# Mutating a minibinder against NodZ

The target is nodulation protein Z (NodZ) from Roseburia, or possibly one domain of it. Its binding site spans helices and loops, where exposed hydrophobic side chains lie among many charged ones.

Target sequence: MSSEPMIIIEPCAGLGNRLLGLGSAYAVAKKLDRKLVVMWKREVGCNIRFQELFDLPFEVVEISENGLKKEPVAQILGDRAKKKWRNSADRFLECDEVEKIKEREGYEGLFRLIEQTPVIYLKAFGPICEVTAESYSFVKPSKNIEEKGAYLFRELTGQCVGVHVRRTDHTEAIANSPLALFAERMKKELETAADTSFFVATDDKEVRRELKELLPDAKLIFPQSDVIDRDSKEGIEEAFIEMLALSKCRKILGSYNSTFSLLPSYIGNIPLETVHK

Starting minibinder, 92 residues: MKPYFPKEEFERLYEELVKELAKFMGVSEEEIRKIFNNPDLMVKGITNPEFVKFFRKNKKYREALVDYLLYNYPPGEFRRLKRMVDAYFIPG

The two are predicted to dock like this:
């Protein structure tokens, strides 16, 4: 008995990393004309249902960890909740196995493996192919996200320059993308067009005060959310709203090595300029 | 890649990391060292919810872990494991 060829993708880690895996899996599925099934697992770092963020353009299977229980040895040694789904696949690849194939054989080798495998299950925290704006054509916010972000989305008419300043836990972004360089680059935008407005997304509220001091005459637009916990449902929703808002700008001034700077450029099909030393 | 810490500070922080993680997880320090020394167990550790909770709240220990991986793993394995650490342990 033959079964329908399909790609089963389990996006892993935080929301940004999941979108790298999912967008690239969508691109591969379209190129191969294969069914895409999304295994959406609620985990620490991304504990939110798929439909709370997106209108469902795919077949999505929701998987929840039961209570995110503290059973470290059993959880380290295996993912028993996944056994049923991976037993249905001709191949099952963990995240590190996908990365090993990418390193050894590039995207071409990974694509050939997928092409040759009728039912393949992939776990990914990063891209499985080169992506374009078309890879993210599926991104359609849920009604929940549209309602929560409406105040911001209607203000961003494609005339704003997006500025994504990553601070706090991202030591490499802090070191390589200092705020003074952001301010310098924003001043250059104003020299080109004096009435430029900036949408500023940041994980550090001090950035707001500091940019106002460095650019006292600039029009700066900020999200109005007061969410503190970035791992909460509300924090994940806010992060996605900010990503979508950045995607509605005409370009993005982004942080070094930040997925949240990169993804809006694909979603909006707009340029990203990484601000770095 | 440069290490996050000078060598002497790293050595102290690594010993603290092993003790605090063992305490957090309710296991021996020996079991933690076994996980850190085995690339397959390290992958399972990075994706484990309790490791994720611990390291997302403890930036200095997360960075000490990266320095440990830099010193003790071949470059290819280090780069892959660091990508996983960044994906799972750095919020956002």
């Amino acid at each position: 008995m033959s079964s329908e060829p399909m790609i089963i993708i389990e996006p892993c880690a935080g929301l940004g990393n999941r979108l790298l895996g999912l967008g690239s899996a969508y691109a591969v599925a379209k190129k191969l004309d294969r069914k895409l099934v999304v295994m959406w697992k609620r985990e620490v770092g991304c504990n939110i249902r798929f439909q709370e963020l997106f209108d469902l353009p795919f077949e999505v299977v929701e998987i929840s960890e039961n209570g995110l229980k503290k059973e470290p040895v059993a959880q380290i040694l295996g993912d028993r909740a996944k056994k049923k789904w991976r037993n249905s696949a001709d191949r099952f690849l963990e995240c590190d196995e996908v990365e090993k194939i990418k390193e050894r054989e590039g995207y071409e080798g990974l694509f050939r493996l997928i092409e040759q495998t009728p039912v393949i299950y992939l776990k990914a925290f990063g891209p499985i192919c080169e992506v374009t704006a078309e890879s993210y054509s599926f991104v359609k916010p849920s009604k929940n996200i549209e309602e929560k972000g409406a105040y911001l989305f209607r203000e961003l008419t494609g005339q704003c320059v997006g500025v994504h300043v990553r601070r706090t836990d991202h030591t490499e972004a802090i070191a390589n993308s200092p705020l003074a360089l952001f301010a310098e680059r924003m001043k250059k935008e104003l020299e080109t067009a004096a009435d430029t407005s900036f949408f500023v997304a940041t994980d550090d509220k001090e950035v707001r005060r500091e940019l106002k001091e460095l650019l006292p005459d600039a029009k700066l637009i900020f999200p109005q959310s007061d969410v503190i916990d970035r791992d909460s449902k509300e924090g994940i929703e806010e992060a996605f709203i900010e990503m979508l808002a950045l995607s509605k700008c005409r370009k993005i001034l982004g942080s070094y090595n930040s997925t949240f700077s990169l993804l809006p450029s694909y979603i909006g099909n707009i340029p990203l300029e990484t601000v770095h030393k | 890649m440069k290490p996050y810490f000078p060598k002497e500070e790293f050595e102290r922080l690594y010993e603290e990391l092993v003790k605090e993680l063992a305490k957090f997880m309710g296991v021996s320090e020996e079991e933690i060292r076994k996980i850190f020394n085995n690339p397959d167990l390290m992958v399972k550790g990075i994706t484990n919810p309790e490791f994720v909770k611990f390291f997302r709240k403890n930036k200095k220990y997360r960075e000490a872990l990266v320095d440990y991986l830099l010193y003790n793993y071949p470059p290819g394995e280090f780069r892959r494991l660091k990508r996983m650490v960044d994906a799972y342990f750095i919020p956002g």

Every structure and binding outcome here is predicted by computation rather than measured. Each trial mutates the best design so far, called the reference. Mutated residues always belong to the binder, and the partners they touch belong to the target.

## Trial 1: Met84→Ile + Gly92→Ile

Met84 in helix 6 rests on target Phe125, while terminal Gly92 grazes Arg166, Arg230 and Phe260. The predicted outcome is no change in binding, so the reference stays. Ile84 adds Asp96 and Ile92 meets Ala239 and Phe260, but this extra packing apparently earns little.

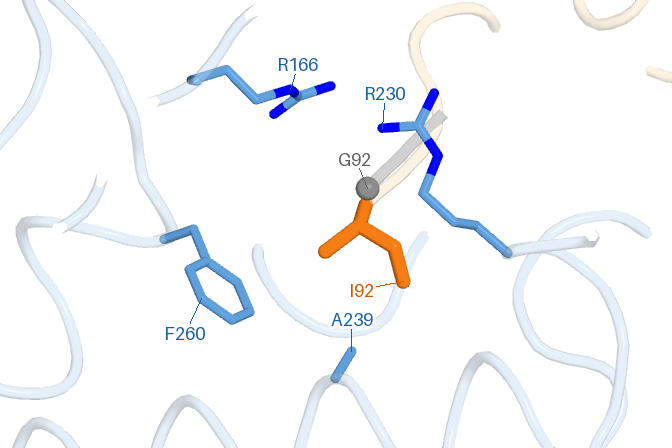
Gly92→Ile near target Arg166, Arg230, Ala239 and Phe260, with the old residue gray, the new one orange and the target blue. In every panel, a dashed line is a polar contact in that particular model; the discussion ignores those that don't recur across predictions.

## Trial 2: Lys59→Leu + Arg80→Leu

Lys59 in helix 5 touches target Asp169 and hydrogen-bonds to Thr168 and Thr171. Arg80 in helix 6 forms a salt bridge with Glu103 but lies near positive Lys100.

This variant is predicted to bind more strongly, and it becomes the reference. Leu59 keeps only Asp169, while Leu80 lies against Asp96, Glu99 and Lys100. Relieving charge repulsion may help, though neither mutation is tested alone.

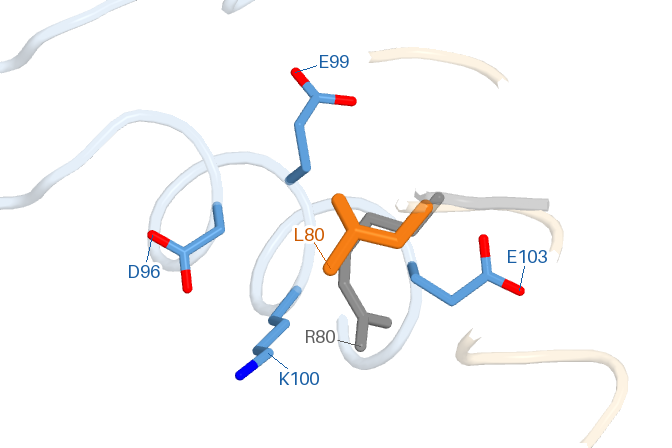
Arg80→Leu beside target Asp96, Glu99, Lys100 and Glu103.

## Trial 3: Gly45→Ala + Lys53→Leu + Leu59→Lys + Gly92→Ser

Binder Gly45 brushes target Ile76, Lys53 touches Val44, Leu59 touches Asp169, and Gly92 shares a backbone hydrogen bond with Gly16. Against the reference, the computed result is a wash. Ala45 meets Ile76, Leu53 loosens from Val44, and Ser92 hydrogen-bonds to Asn17. Lys59 regains its hydrogen bonds, suggesting that either lysine or leucine can serve there.

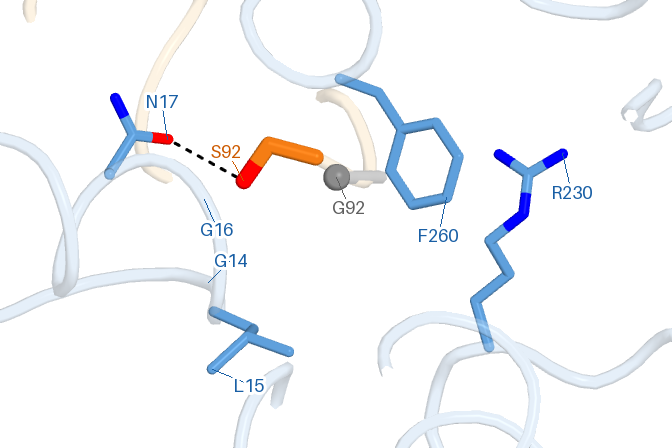
Gly92→Ser near target Gly16, Asn17, Arg230 and Phe260.

## Trial 4: Gly45→Asn + Asn48→Asp

Binder Gly45 in helix 3 skims target Ile76, and Asn48 in the following loop leans on it. The variant is predicted to be an equally effective binder. Neither new residue holds a steady contact, so the old contacts seem dispensable.

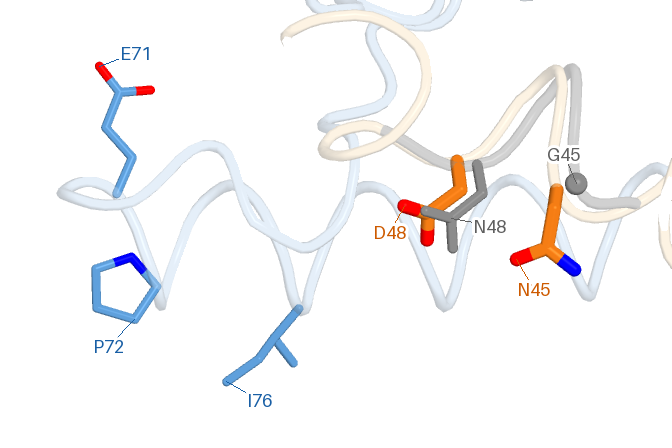
Gly45→Asn + Asn48→Asp near target Glu71, Pro72 and Ile76.

## Trial 5: Met25→Gly + Asn48→Gln + Glu63→Met + Ala87→Phe

Met25, Asn48 and Ala87 touch target Val73, Ile76 and Phe125 respectively, and Glu63 hydrogen-bonds to Thr171. The modelled outcome is a large decline. Positions 25, 48 and 63 disengage, Phe87 reaches Asn17, and the binder shifts. The ring may be too bulky, although the lost contacts could also be responsible.

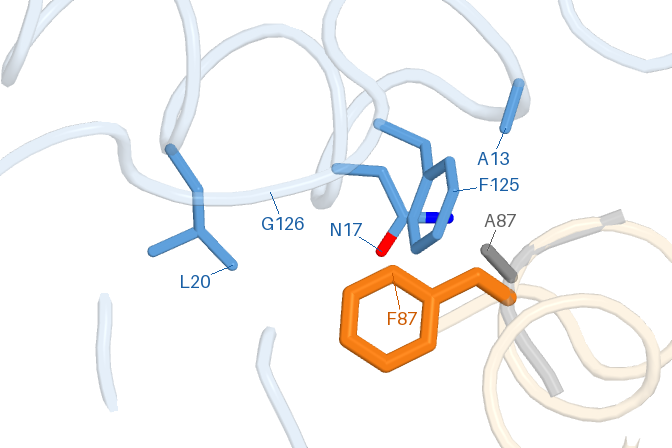
Ala87→Phe among target Ala13, Asn17, Leu20 and Phe125.

## Trial 6: Glu50→Leu + Phe51→Ile + Arg62→Ala + Leu80→Ser

In helix 4, Glu50 touches target Lys70 and Phe51 touches Ile76. Arg62 in helix 5 holds Asp169 by a salt bridge and a hydrogen bond to its backbone, while Leu80 covers Asp96, Glu99 and Lys100.

This variant is expected to bind far less strongly. Of the four new residues, only Ser80 keeps even a faint contact, with Glu99. Loosening several regions at once is the likely cause.

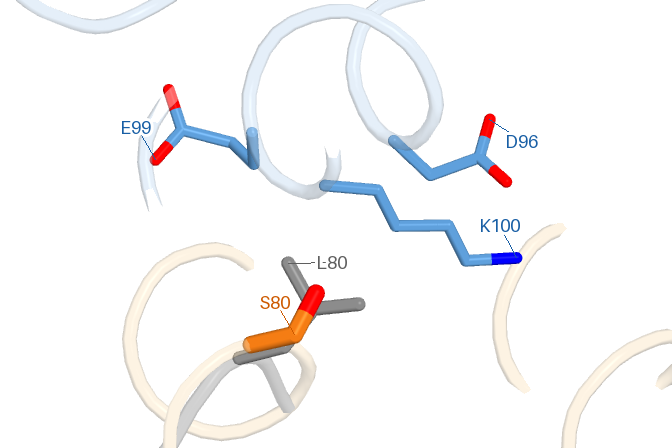
Leu80→Ser beside target Asp96, Glu99 and Lys100.

## Trial 7: Pro49→Lys + Lys53→Ile + Ala87→Phe + Tyr88→Phe

Pro49 and Lys53 in helix 4 touch target Glu71 and Val44 respectively. Ala87 and Tyr88 in helix 6 share Phe125, with Tyr88 also on Ala13.

Compared with the reference, the prediction is a loss. Lys49 gains a salt bridge to Glu71, Ile53 keeps Val44, Phe87 adds Asn17 and Phe88 adds Cys12, but binder Leu59 leaves Asp169. Bulk at position 87 is again a suspect.

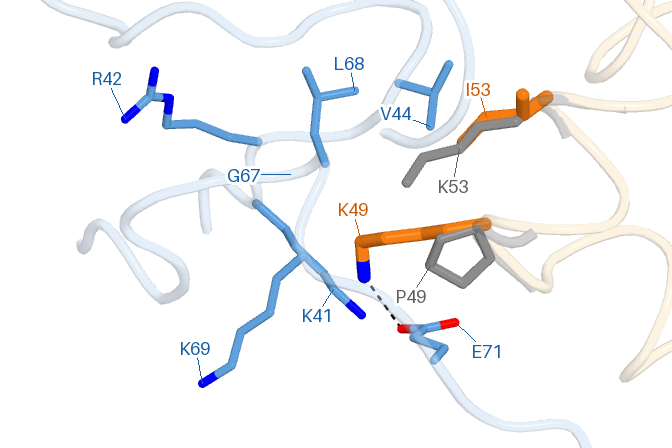
Pro49→Lys + Lys53→Ile near target Val44, Gly67, Leu68 and Glu71.

## Trial 8: Val27→Met + Ile35→Arg + Lys53→Arg + Arg56→Gln

Val27 and Ile35 cover the target's hydrophobic patch of Val73, Ile76 and Leu77. Lys53 touches Val44, and Arg56 pairs with Asp231. The variant is expected to bind as well as the reference. Arg53 keeps Val44, but Met27 and Arg35 disengage and Gln56 loses the salt bridge. The contacts do not explain this tolerance.

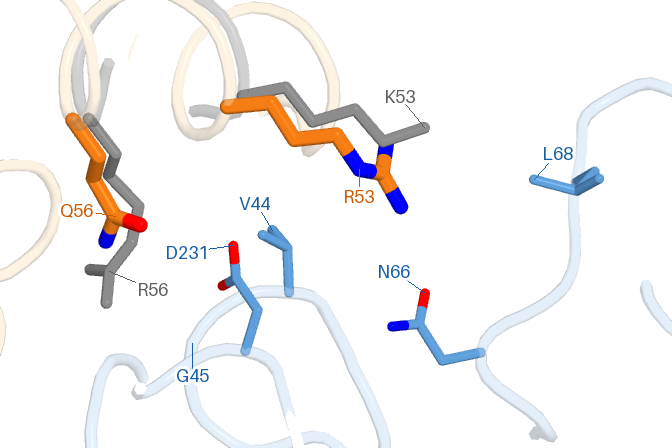
Lys53→Arg + Arg56→Gln near target Val44, Leu68 and Asp231.

## Trial 9: Lys53→Ile + Leu59→Met

Lys53 sits against target Val44, and Leu59 against Asp169. The computed outcome is no change. Both replacements keep their partners, which suggests that different side chains can supply this packing.

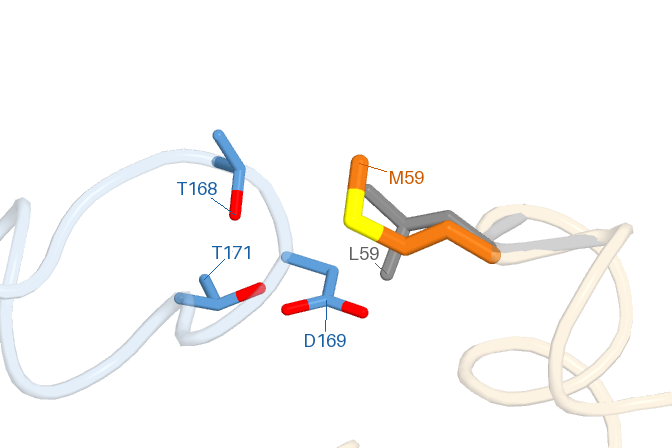
Leu59→Met beside target Thr168, Asp169 and Thr171.

## Trial 10: Arg62→Met + Arg79→His

Arg62 forms a salt bridge with target Asp169, as Arg79 in helix 6 does with Glu103. The variant is predicted to bind far less strongly. It cannot be placed reliably on the target, so its contacts are unknown. Removing two positive charges that face acidic residues is a plausible cause.

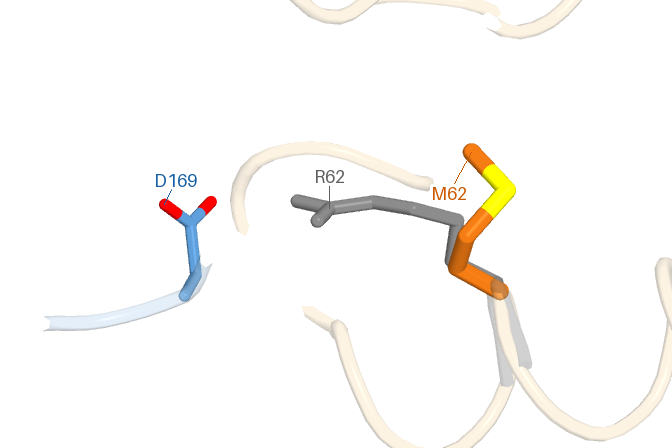
Arg62→Met near target Asp169, with the variant laid onto the reference's pose.

## Trial 11: Met25→Leu + Asn48→Pro + Arg62→Leu + Leu80→Glu

Met25 touches target Val73, Asn48 touches Ile76, Arg62 holds Asp169, and Leu80 lies on Asp96, Glu99 and Lys100. Relative to the reference, the modelled result is a heavy loss. Again no trustworthy bound arrangement emerges. Losing Arg62 may matter, and Glu80 could repel its acidic neighbors.

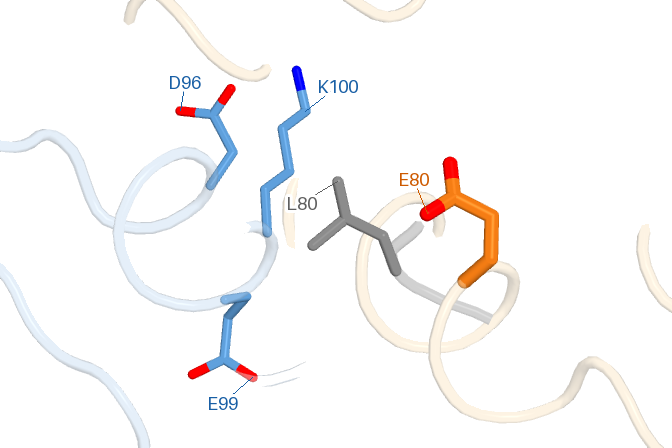
Leu80→Glu near target Asp96, Glu99 and Lys100, with the variant superimposed on the reference's pose.

## Trial 12: Val27→Ala + Arg56→Ile + Glu63→Leu + Tyr88→Phe

Val27 touches target Val73, Arg56 pairs with Asp231, Glu63 hydrogen-bonds to Thr171, and Tyr88 rests on Ala13 and Phe125.

The variant is computed to be an equally good binder. Ala27 and Leu63 pack against the same partners, Ile56 gives up the salt bridge, and Phe88 adds Cys12 and Cys95. Neither that bridge nor the tyrosine hydroxyl appears essential.

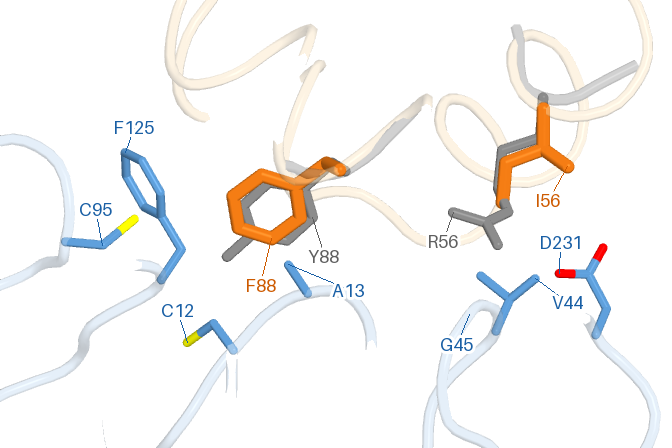
Arg56→Ile + Tyr88→Phe with target Cys12, Ala13, Cys95, Phe125 and Asp231.

## Trial 13: Tyr4→Lys + Leu41→Ala + Ala87→Tyr + Ile90→Leu

Tyr4, Leu41 and Ala87 touch target Thr171, Leu77 and Phe125 respectively, while Ile90 grazes Arg166. The predicted outcome is a steep decline. Lys4 and Ala41 lose their partners, although Tyr87 reaches Asn17 and Leu90 meets Asp169 and His170. Lost packing and bulk at position 87 may both contribute.

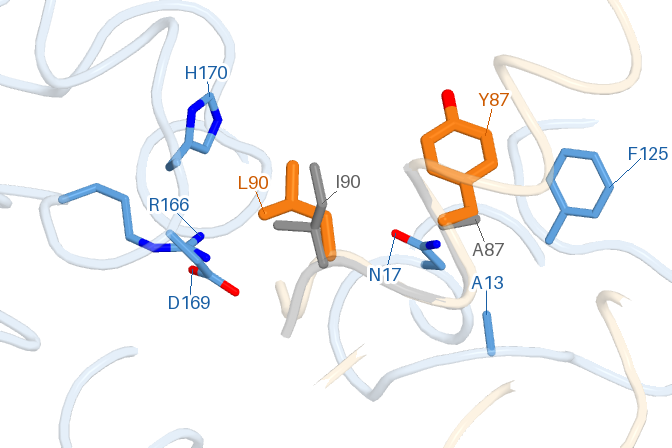
Ala87→Tyr + Ile90→Leu near target Asn17, Phe125, Arg166, Asp169 and His170.

## Trial 14: Tyr4→Leu + Ala87→Leu

Tyr4, in the opening loop, leans on target Thr171, and Ala87 on Phe125. This variant is expected to bind much less strongly. Leu4 disengages, and Leu87 keeps Phe125 while binder Lys44 and Leu59 lose contacts. Every enlargement of Ala87 accompanies a loss, hinting at a tight fit, though none is tested alone.

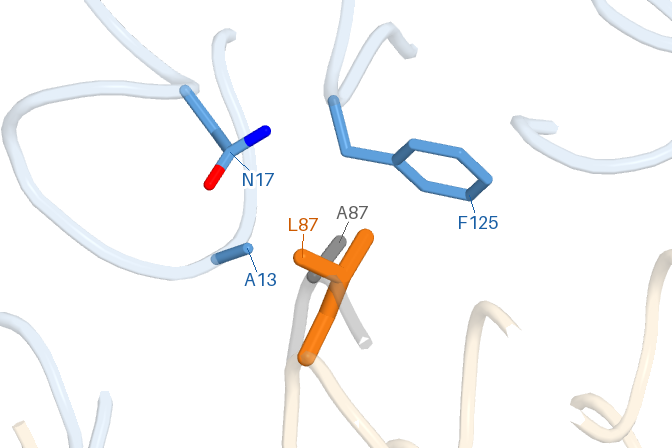
Ala87→Leu beside target Ala13, Asn17 and Phe125.

## Trial 15: Glu31→Leu + Lys44→Ser + Asn48→His + Leu59→Tyr

Glu31 in helix 2 just reaches target Leu77. Binder Lys44 and Asn48 touch Ile76, with Lys44 also hydrogen-bonding to Gly78, and Leu59 rests on Asp169.

Against the reference, the prediction is a gain, and all four mutations are kept. Leu31 settles on Leu77, and Ser44 retains Ile76. His48 spans Glu71 and Ile76 and hydrogen-bonds to the Pro72 backbone, while Tyr59 covers Thr168 and Asp169. Fuller coverage of the hydrophobic patch and the Asp169 loop may explain the gain, which belongs to the set.

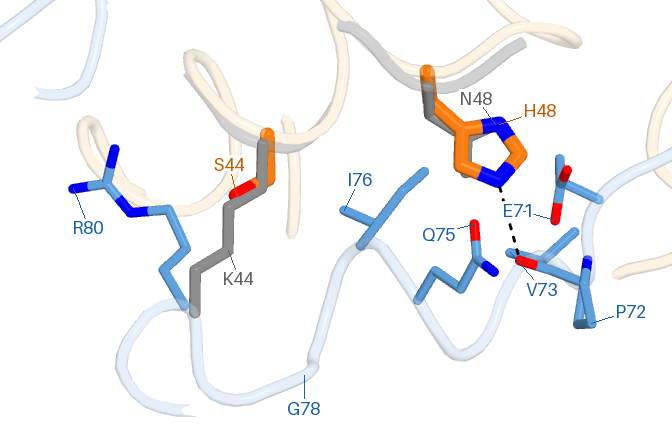
Lys44→Ser + Asn48→His near target Glu71, Pro72, Ile76 and Gly78.

## What NodZ asks of a binder

The best design combines Lys59→Leu + Arg80→Leu with Glu31→Leu + Lys44→Ser + Asn48→His + Leu59→Tyr, leaving tyrosine at position 59. It is predicted to bind better than the start, with a confidently modelled interface.

Final sequence: MKPYFPKEEFERLYEELVKELAKFMGVSEELIRKIFNNPDLMVSGITHPEFVKFFRKNYKYREALVDYLLYNYPPGEFRLLKRMVDAYFIPG

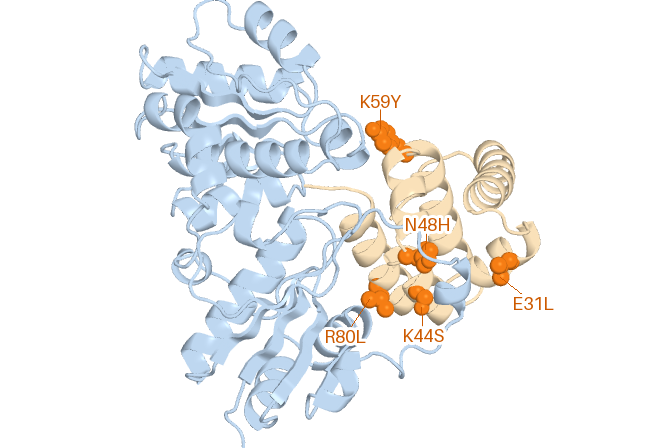
The final complex, with the target pale blue, the binder pale orange and side chains that differ from the start as orange spheres.

Because mutations always come in groups, preferences at single positions are inferences. Facing target Val73, Ile76 and Leu77, the predictions favor a largely hydrophobic binder surface, with Leu31 accompanied by Ser44 and His48. At the target's Asp169 loop they favor Tyr59 for packing and Arg62 for hydrogen bonding. Every variant lacking that arginine is predicted to fare far worse, yet the best design does without its salt bridge, so its bond to the target backbone may matter more.

Along binder helix 6, the favored arrangement has uncharged Leu80 beside target Lys100, Arg79 and Arg83 facing target glutamates, and small Ala87 and an aromatic residue 88 against target Phe125. Binder positions 27, 53 and 56 appear forgiving. The predictions argue against replacing Arg62, enlarging Ala87 and, less clearly, removing Tyr4 or putting serine or glutamate at position 80.